# Shaping a minibinder for a copper chaperone

The target was a copper chaperone/mercuric ion binding protein from Actinomycetota, or possibly one domain of it.

Target sequence: MTTTTCSVPEVSCETCKNAIEGAVGQVAGVAAVEVDVPAKTVTVRHDDRVGPDQLVEVIEDQGYDVAGHR

Starting minibinder, 76 residues: SEEAEDYVHDRMDAIYDKYMREAIENGNLDVESVWEKIKKEFDEEIPEEYREFKEMQERRLRKRMERAIRKLRRAQ

A model of the two together, with the target as the first chain:
């Protein structure tokens, strides 16, 4: 299991959090997703089927810019 | 105010989804034409007191629409 944390500055409310968690959580190989609204981060625990670029694309497909990931 | 923002977010997403479904059903994938309809209803339905939050959500939904239409065009 690997953890990827994305910076998503536009996350501002619980509905934003729920939408992102819902979309990311449906990716095969994702075990957990947590959006921290005050920190503006999306943290994803996943296996090696999932690449960081895939996570960024899923978040961006919801309309949120991803400033970076680690 | 978080509850009010959540309500505005949900309302705007519902409006967006309605017009995106109509655009797909009608085969009209012109970004500007579809957005004009969406924006008009946002302006009619979202109270002025939420204007800053509305504008944030408009930027998000505009980007979401552009990405969705681009993908639909590639699938053809």
């Amino acid at each position: 299991m690997t953890t990827t944390t994305c910076s998503v500055p536009e996350v501002s409310c619980e509905t934003c959090k729920n939408a992102i968690e819902g979309a990311v959580g449906q990716v095969a190989g994702v075990a957990a997703v947590e959006v921290d609204v005050p920190a503006k981060t999306v943290t994803v625990r996943h296996d090696d089927r999932v690449g960081p670029d895939q996570l960024v694309e899923v978040i961006e497909d919801q309309g949120y810019d991803v400033a970076g990931h680690r | 105010s978080e509850e009010a923002e959540d309500y505005v977010h949900d309302r705007m997403d519902a409006i967006y989804d309605k017009y995106m479904r109509e655009a797909i059903e009608n085969g009209n994938l012109d970004v500007e034409s579809v957005w004009e309809k969406i924006k008009k209803e946002f302006d009619e339905e979202i109270p002025e007191e939420y204007r800053e939050f509305k504008e944030m959500q408009e930027r998000r939904l505009r980007k979401r629409m552009e990405r969705a239409i681009r993908k639909l065009r590639r699938a053809q």

The site had two patches. Binder helix 1 lay against target residues Ser12 to Cys16, where a loop turned into a helix. Binder helix 3 presented arginines and lysines to an acidic surface, formed by the target's Glu57 to Asp65 stretch and nearby Glu10.

All effects on binding described here were estimated from modeled structures, with no experimental test. Each design was made from, and compared with, the best one so far, called the template.

## Design 1: Positions 5 and 64

Asparagine in place of Glu5 and lysine in place of Arg64 were together predicted to boost binding. On helix 1, the glutamate had only grazed target Ser12 and Cys13, whereas the shorter, neutral asparagine hydrogen-bonded to the first and rested against the second. On helix 3, lysine lay against target Gln62, as arginine had.

Nearby, binder Asp6 gained contact with target Cys13, binder His9 reached target Cys16, and binder Arg60 hydrogen-bonded to the target's Gln62 backbone. Either substitution could have encouraged this closer fit, and both entered the template.

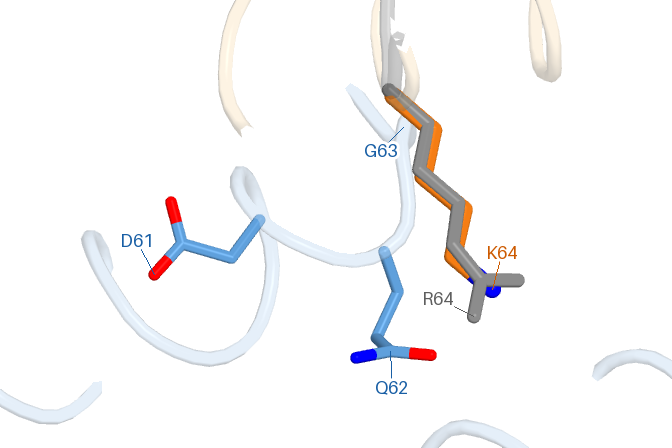
Lysine (orange) in place of Arg64 (gray), with target Asp61, Gln62 and Gly63 in blue. Throughout, dashed lines are the polar contacts of just the one model drawn; the text follows the consensus of the predictions, so the two can differ.

## Design 2: Positions 2 and 26

Glycine in place of Glu2 and glutamate in place of Asn26 were predicted to be tolerated, leaving binding about the same. Binder Glu2 had touched target Cys13 but sat near the like charge of target Glu14. Glycine removed both interactions, and binder Asn5 lost its contacts too. Position 26, farther along helix 1, had no lasting contact in either form. Reduced repulsion may have offset the losses, and the template was kept.

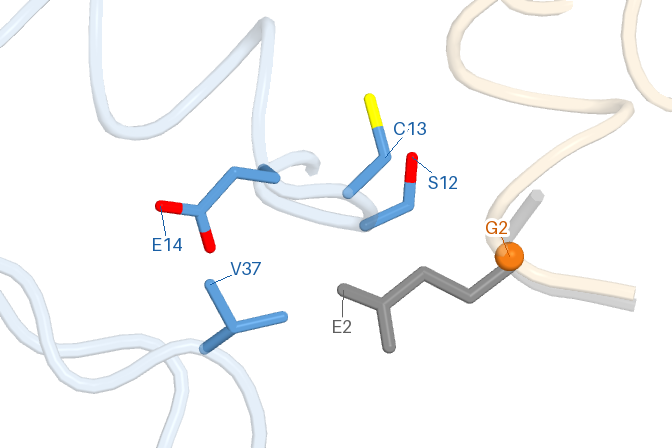
Glycine in place of Glu2, near target Ser12, Cys13 and Glu14.

## Design 3: Positions 2 and 5

Aspartate in place of Glu2, with glutamate back in place of Asn5, gave a predicted gain. The shorter aspartate gave up target Cys13 but no longer held a negative charge close to target Glu14. The restored glutamate hydrogen-bonded to target Ser12 and nestled against both that residue and Cys13. It had hardly reached them in the starting binder, so its fit apparently depended on its surroundings. Both substitutions were carried forward.

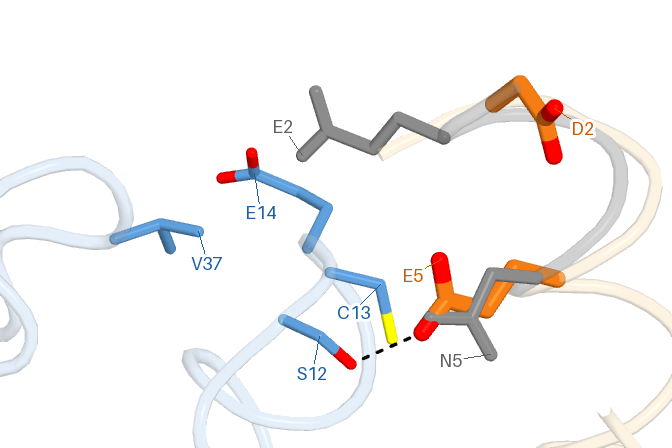
Aspartate in place of Glu2 and glutamate in place of Asn5, beside target Ser12, Cys13 and Glu14.

## Design 4: Positions 60 and 64

With methionine in place of Arg60 and arginine in place of Lys64, the design was predicted to bind far more weakly. Methionine still lay against target Gly63 and Tyr64, but its side chain could not donate a hydrogen bond to the target's Gln62 backbone. The new Arg64 supplied such a bond, apparently without making up the deficit. Binder Glu5 also lost its contacts, and the template stood.

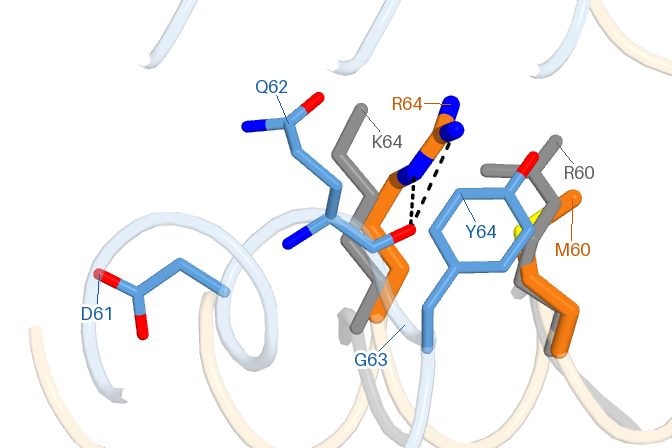
Methionine in place of Arg60 and arginine in place of Lys64, with target Gln62, Gly63 and Tyr64.

## Design 5: Positions 5 and 67

Glutamine in place of Glu5 and lysine in place of Arg67 brought a large predicted loss. Glutamine only skimmed target Ser12 and Cys13. Arginine had formed salt bridges with target Glu60 and Asp61 while hydrogen-bonding to the Glu60 backbone. Lysine touched both but kept only the Asp61 bridge, perhaps because a single amino group could not span the partners reached by arginine's broad tip. Neither substitution was kept.

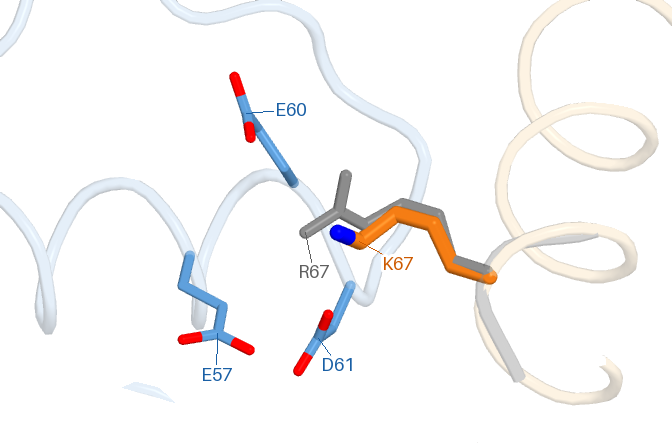
Lysine in place of Arg67, facing target Glu57, Glu60 and Asp61.

## Design 6: Positions 63 and 67

Leucine in place of Lys63 and glutamate in place of Arg67 were predicted to be severely damaging, and were dropped. The lysine had bridged target Glu10 and Asp65 and hydrogen-bonded to the target's Gly63 backbone. This design could not be placed reliably on the target, so its contacts were unknown. Removing two positive charges and adding a negative one plausibly made helix 3 a poor match for the acidic patch.

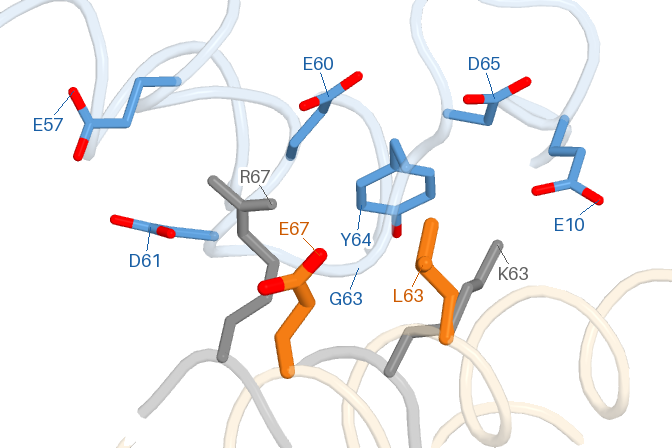
Leucine in place of Lys63 and glutamate in place of Arg67, with target Glu10, Glu60, Asp61 and Asp65.

## Design 7: Positions 6 and 63

Glutamine in place of Asp6, paired with arginine in place of Lys63, was predicted to diminish binding sharply. Aspartate had hydrogen-bonded to the backbone of target Glu14 and Thr15 and to the Thr15 side chain. A short, negative residue suits the exposed backbone NH groups at the start of a helix, and the longer, neutral glutamine made none of these bonds.

Arginine kept the bonds to target Glu10 and Gly63 but touched target Asp65 without a salt bridge. Binder Glu5 also came away. The template was unchanged.

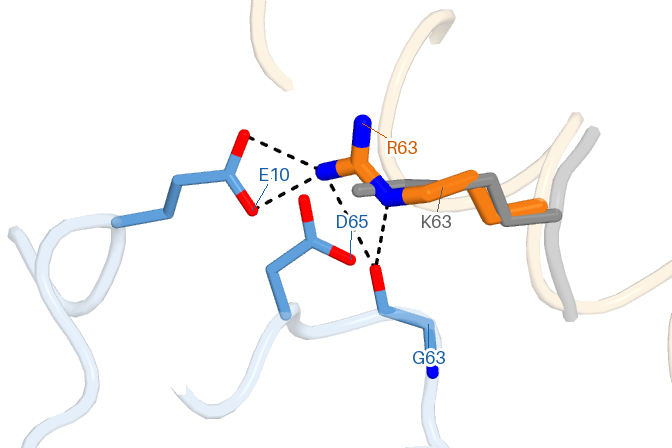
Arginine in place of Lys63, among target Glu10, Gly63 and Asp65.

## Design 8: Positions 5 and 60

A design with glutamine in place of Glu5 and lysine in place of Arg60 was predicted to bind much more weakly, and was set aside. This time glutamine retained the hydrogen bond to target Ser12. Lysine preserved the positive charge but reached only target Tyr64, losing Gly63 and the Gln62 backbone bond. Binder His9 lost its contact with target Cys16 and its hydrogen bond to target Tyr64. New contacts from binder Asp6 and Asp10 to target Glu14 and Thr15 apparently did not compensate.

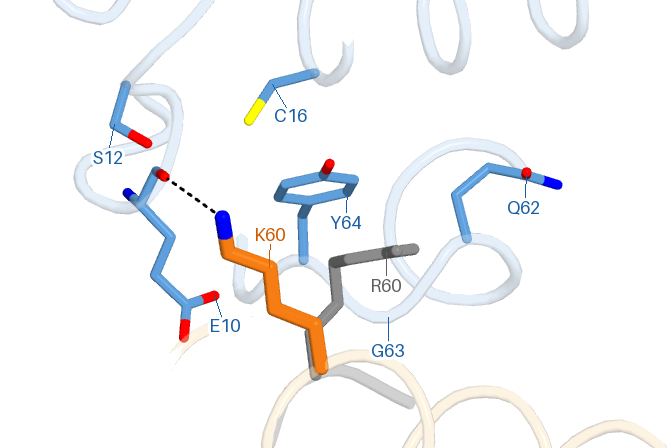
Lysine in place of Arg60, near target Gln62, Gly63 and Tyr64.

## Design 9: Positions 5 and 6

Serine in place of Glu5 and histidine in place of Asp6 produced a steep predicted loss. The small serine had no stable partner, and the bulky histidine leaned on target Thr15 without any of aspartate's hydrogen bonds. Binder His9 and Arg60 lost hydrogen bonds too, suggesting a disturbance across both patches. The template was retained.

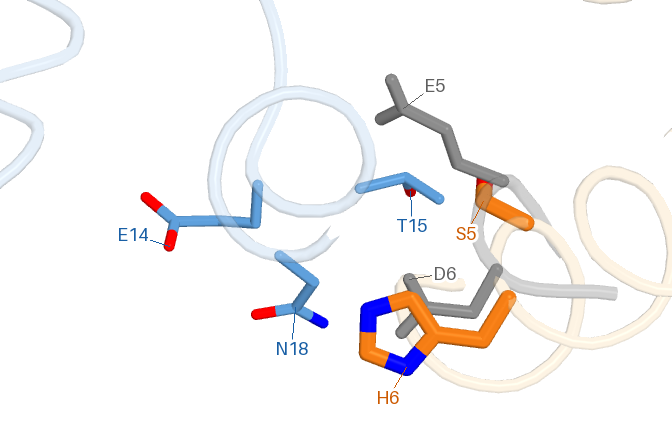
Serine in place of Glu5 and histidine in place of Asp6, near target Glu14, Thr15 and Asn18, with the old binder overlaid on the new pose.

## Design 10: Positions 60 and 63

Threonine in place of Arg60 and phenylalanine in place of Lys63 were predicted to be highly damaging. No dependable bound arrangement emerged. The original residues had supplied two hydrogen bonds to the target backbone and salt bridges to target Glu10 and Asp65, which a short polar side chain and an uncharged ring were unlikely to replace. Neither went forward.

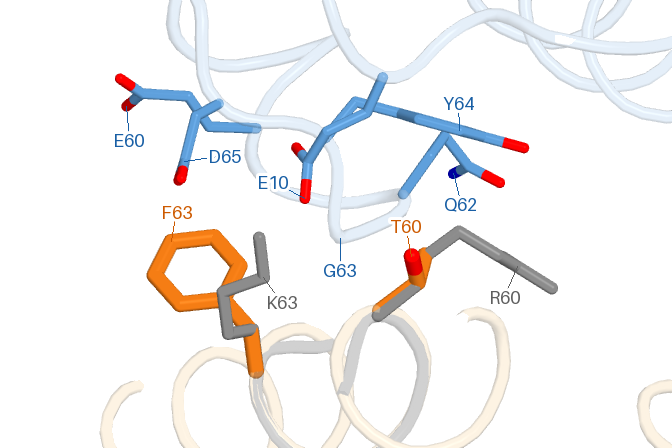
Threonine in place of Arg60 and phenylalanine in place of Lys63, overlaid on the template's pose beside target Glu10, Gln62, Gly63 and Asp65.

## Design 11: Positions 1 and 67

Aspartate in place of Ser1 and methionine in place of Arg67 were predicted to diminish binding greatly. Position 1, at the binder's tip, made no lasting contact before or after. Methionine still touched target Glu60 but lost arginine's backbone hydrogen bond and both salt bridges. That offered a likely explanation, though the two substitutions were not tested separately. The template stayed.

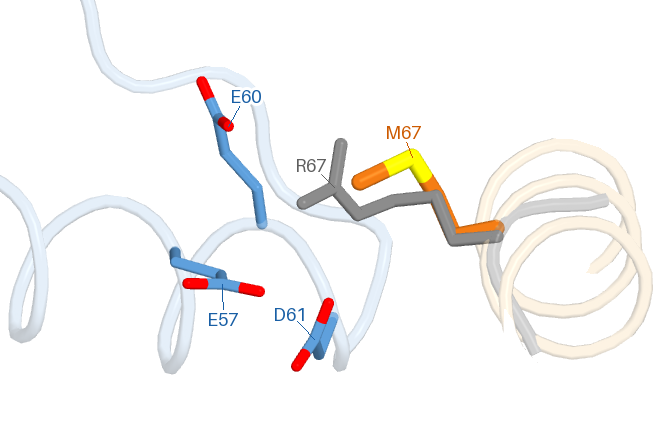
Methionine in place of Arg67, opposite target Glu57, Glu60 and Asp61.

## Design 12: Positions 10 and 65

Leucine in place of both Asp10 and Met65 was predicted to be advantageous. On helix 1, aspartate had only brushed target Thr15, while leucine settled against it, a reasonable match for threonine's methyl group. Position 65 on helix 3 had no persistent target contact either way, so any contribution was probably indirect. The predicted gain came even though binder His9 lost its hydrogen bond to target Tyr64. Both leucines joined the template.

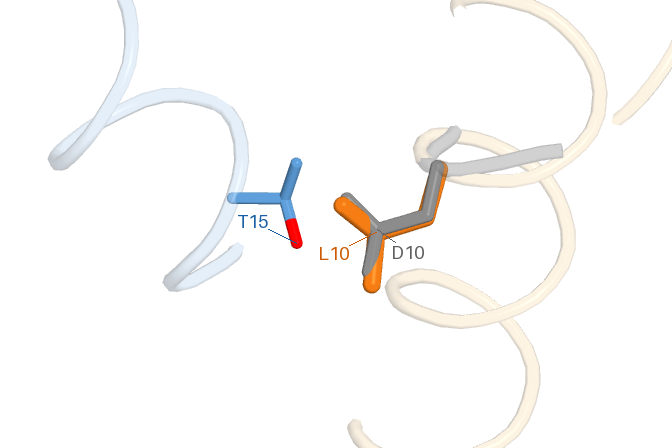
Leucine in place of Asp10, beside target Thr15.

## Design 13: Positions 67 and 71

Methionine in place of Arg67 and leucine in place of Lys71 led to a heavy predicted loss. The two basic residues had formed a network of salt bridges with target Glu57, Glu60 and Asp61. Their nonpolar replacements scarcely reached this face of the target helix, consistent with a surface that needed opposite charges. Both were discarded.

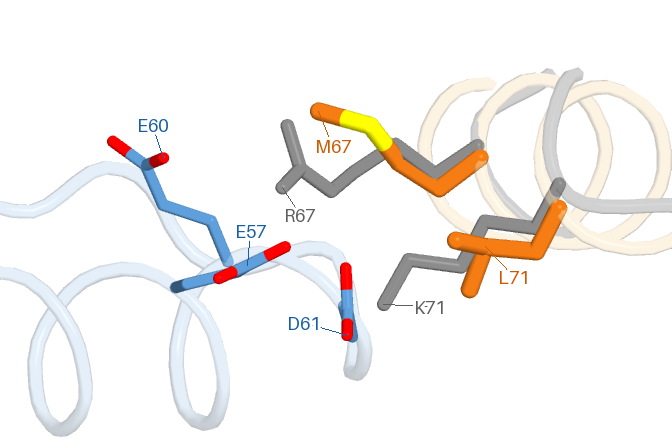
Methionine in place of Arg67 and leucine in place of Lys71, with target Glu57, Glu60 and Asp61.

## Design 14: Positions 10 and 64

Restoring aspartate in place of Leu10 and arginine in place of Lys64 gave a design predicted to bind more weakly. The two positions still touched target Thr15 and Gln62, respectively, and binder His9 regained its hydrogen bond to target Tyr64. The contacts therefore did not explain the result. The template kept its leucine and lysine.

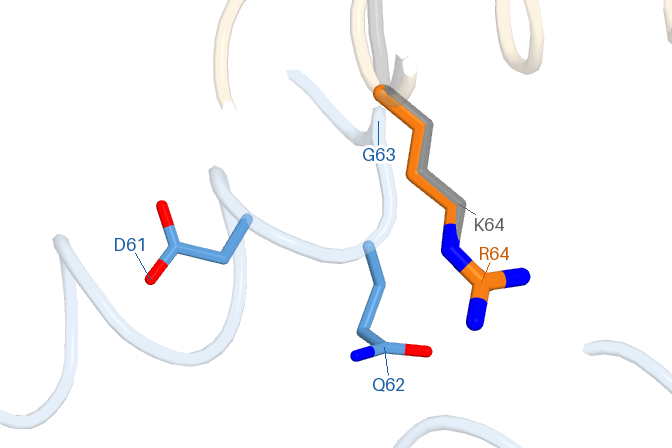
Arginine in place of Lys64, alongside target Asp61, Gln62 and Gly63.

## Design 15: Positions 6 and 9

Arginine in place of Asp6 and leucine in place of His9 were predicted to be very damaging. Arginine, long and positive, lost aspartate's hydrogen bonds at the start of the target helix. Histidine had fitted against target Cys13, Thr15 and Cys16, but both new residues touched only Thr15. Binder Phe53 picked up target Cys16 while binder Glu5 lost its contacts, suggesting that helix 1 sat less snugly. The template was left as it was.

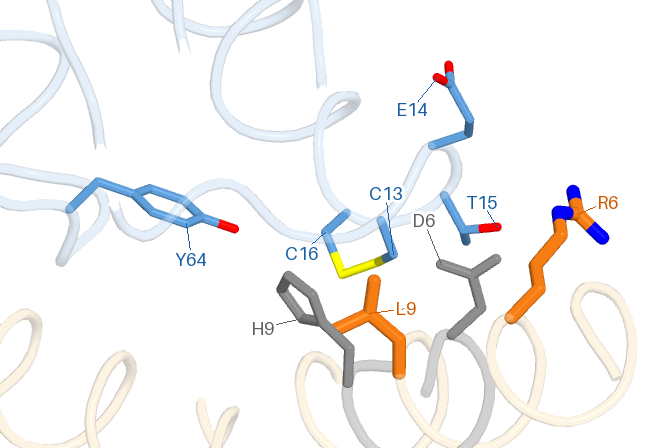
Arginine in place of Asp6 and leucine in place of His9, with target Cys13, Glu14, Thr15 and Cys16.

## Design 16: Positions 63 and 64

Methionine in place of Lys63 and histidine in place of Lys64 were predicted to diminish binding substantially, and were not adopted. Methionine lay against target Glu60, Gly63 and Tyr64, but this packing probably could not replace the lost salt bridges and backbone hydrogen bond. Histidine stayed against target Gln62, while binder Arg60 lost its bond to that residue's backbone.

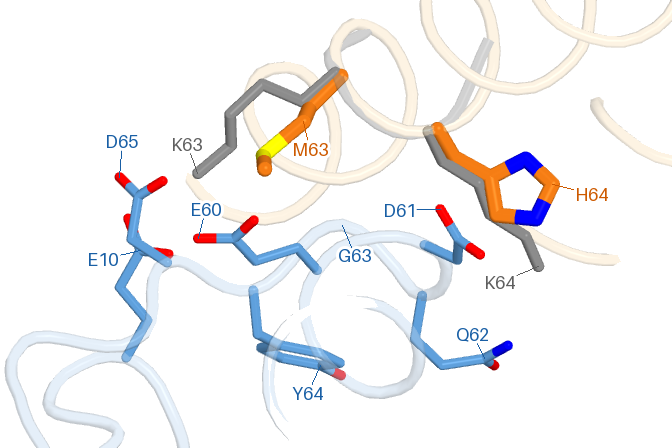
Methionine in place of Lys63 and histidine in place of Lys64, near target Glu10, Gln62, Gly63 and Asp65.

## The resulting binder

Design 12 was the best overall and was predicted to bind far more tightly than the starting binder. It carried aspartate in place of Glu2, lysine in place of Arg64, and leucine in place of both Asp10 and Met65.

Final sequence: SDEAEDYVHLRMDAIYDKYMREAIENGNLDVESVWEKIKKEFDEEIPEEYREFKEMQERRLRKKLERAIRKLRRAQ

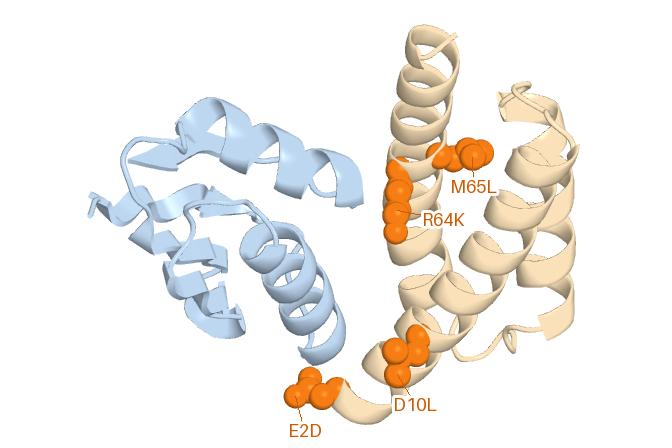
The final complex, with the target pale blue, the binder pale orange and side chains that differ from the start as orange spheres.

## What this target wants

Because substitutions came in pairs, preferences at single positions remained inferences. On binder helix 1, the predictions favored Asp6 to cap the target helix at Glu14 and Thr15, and His9 to fit against the target's Cys13 and Cys16. Glutamate or asparagine at position 5 could hydrogen-bond to target Ser12, and a nonpolar Leu10 suited target Thr15.

On binder helix 3, they favored particular positive side chains: Arg60 for the target's Gln62 backbone, Lys63 between target Glu10 and Asp65, Lys64 beside target Gln62, and Arg67 with Lys71 across target Glu57, Glu60 and Asp61.

The predictions argued against larger residues at position 6 and against uncharged or acidic replacements for those helix 3 contacts. Keeping the charge was no guarantee either: every design that exchanged lysine and arginine at position 60, 63 or 67 showed a large predicted loss.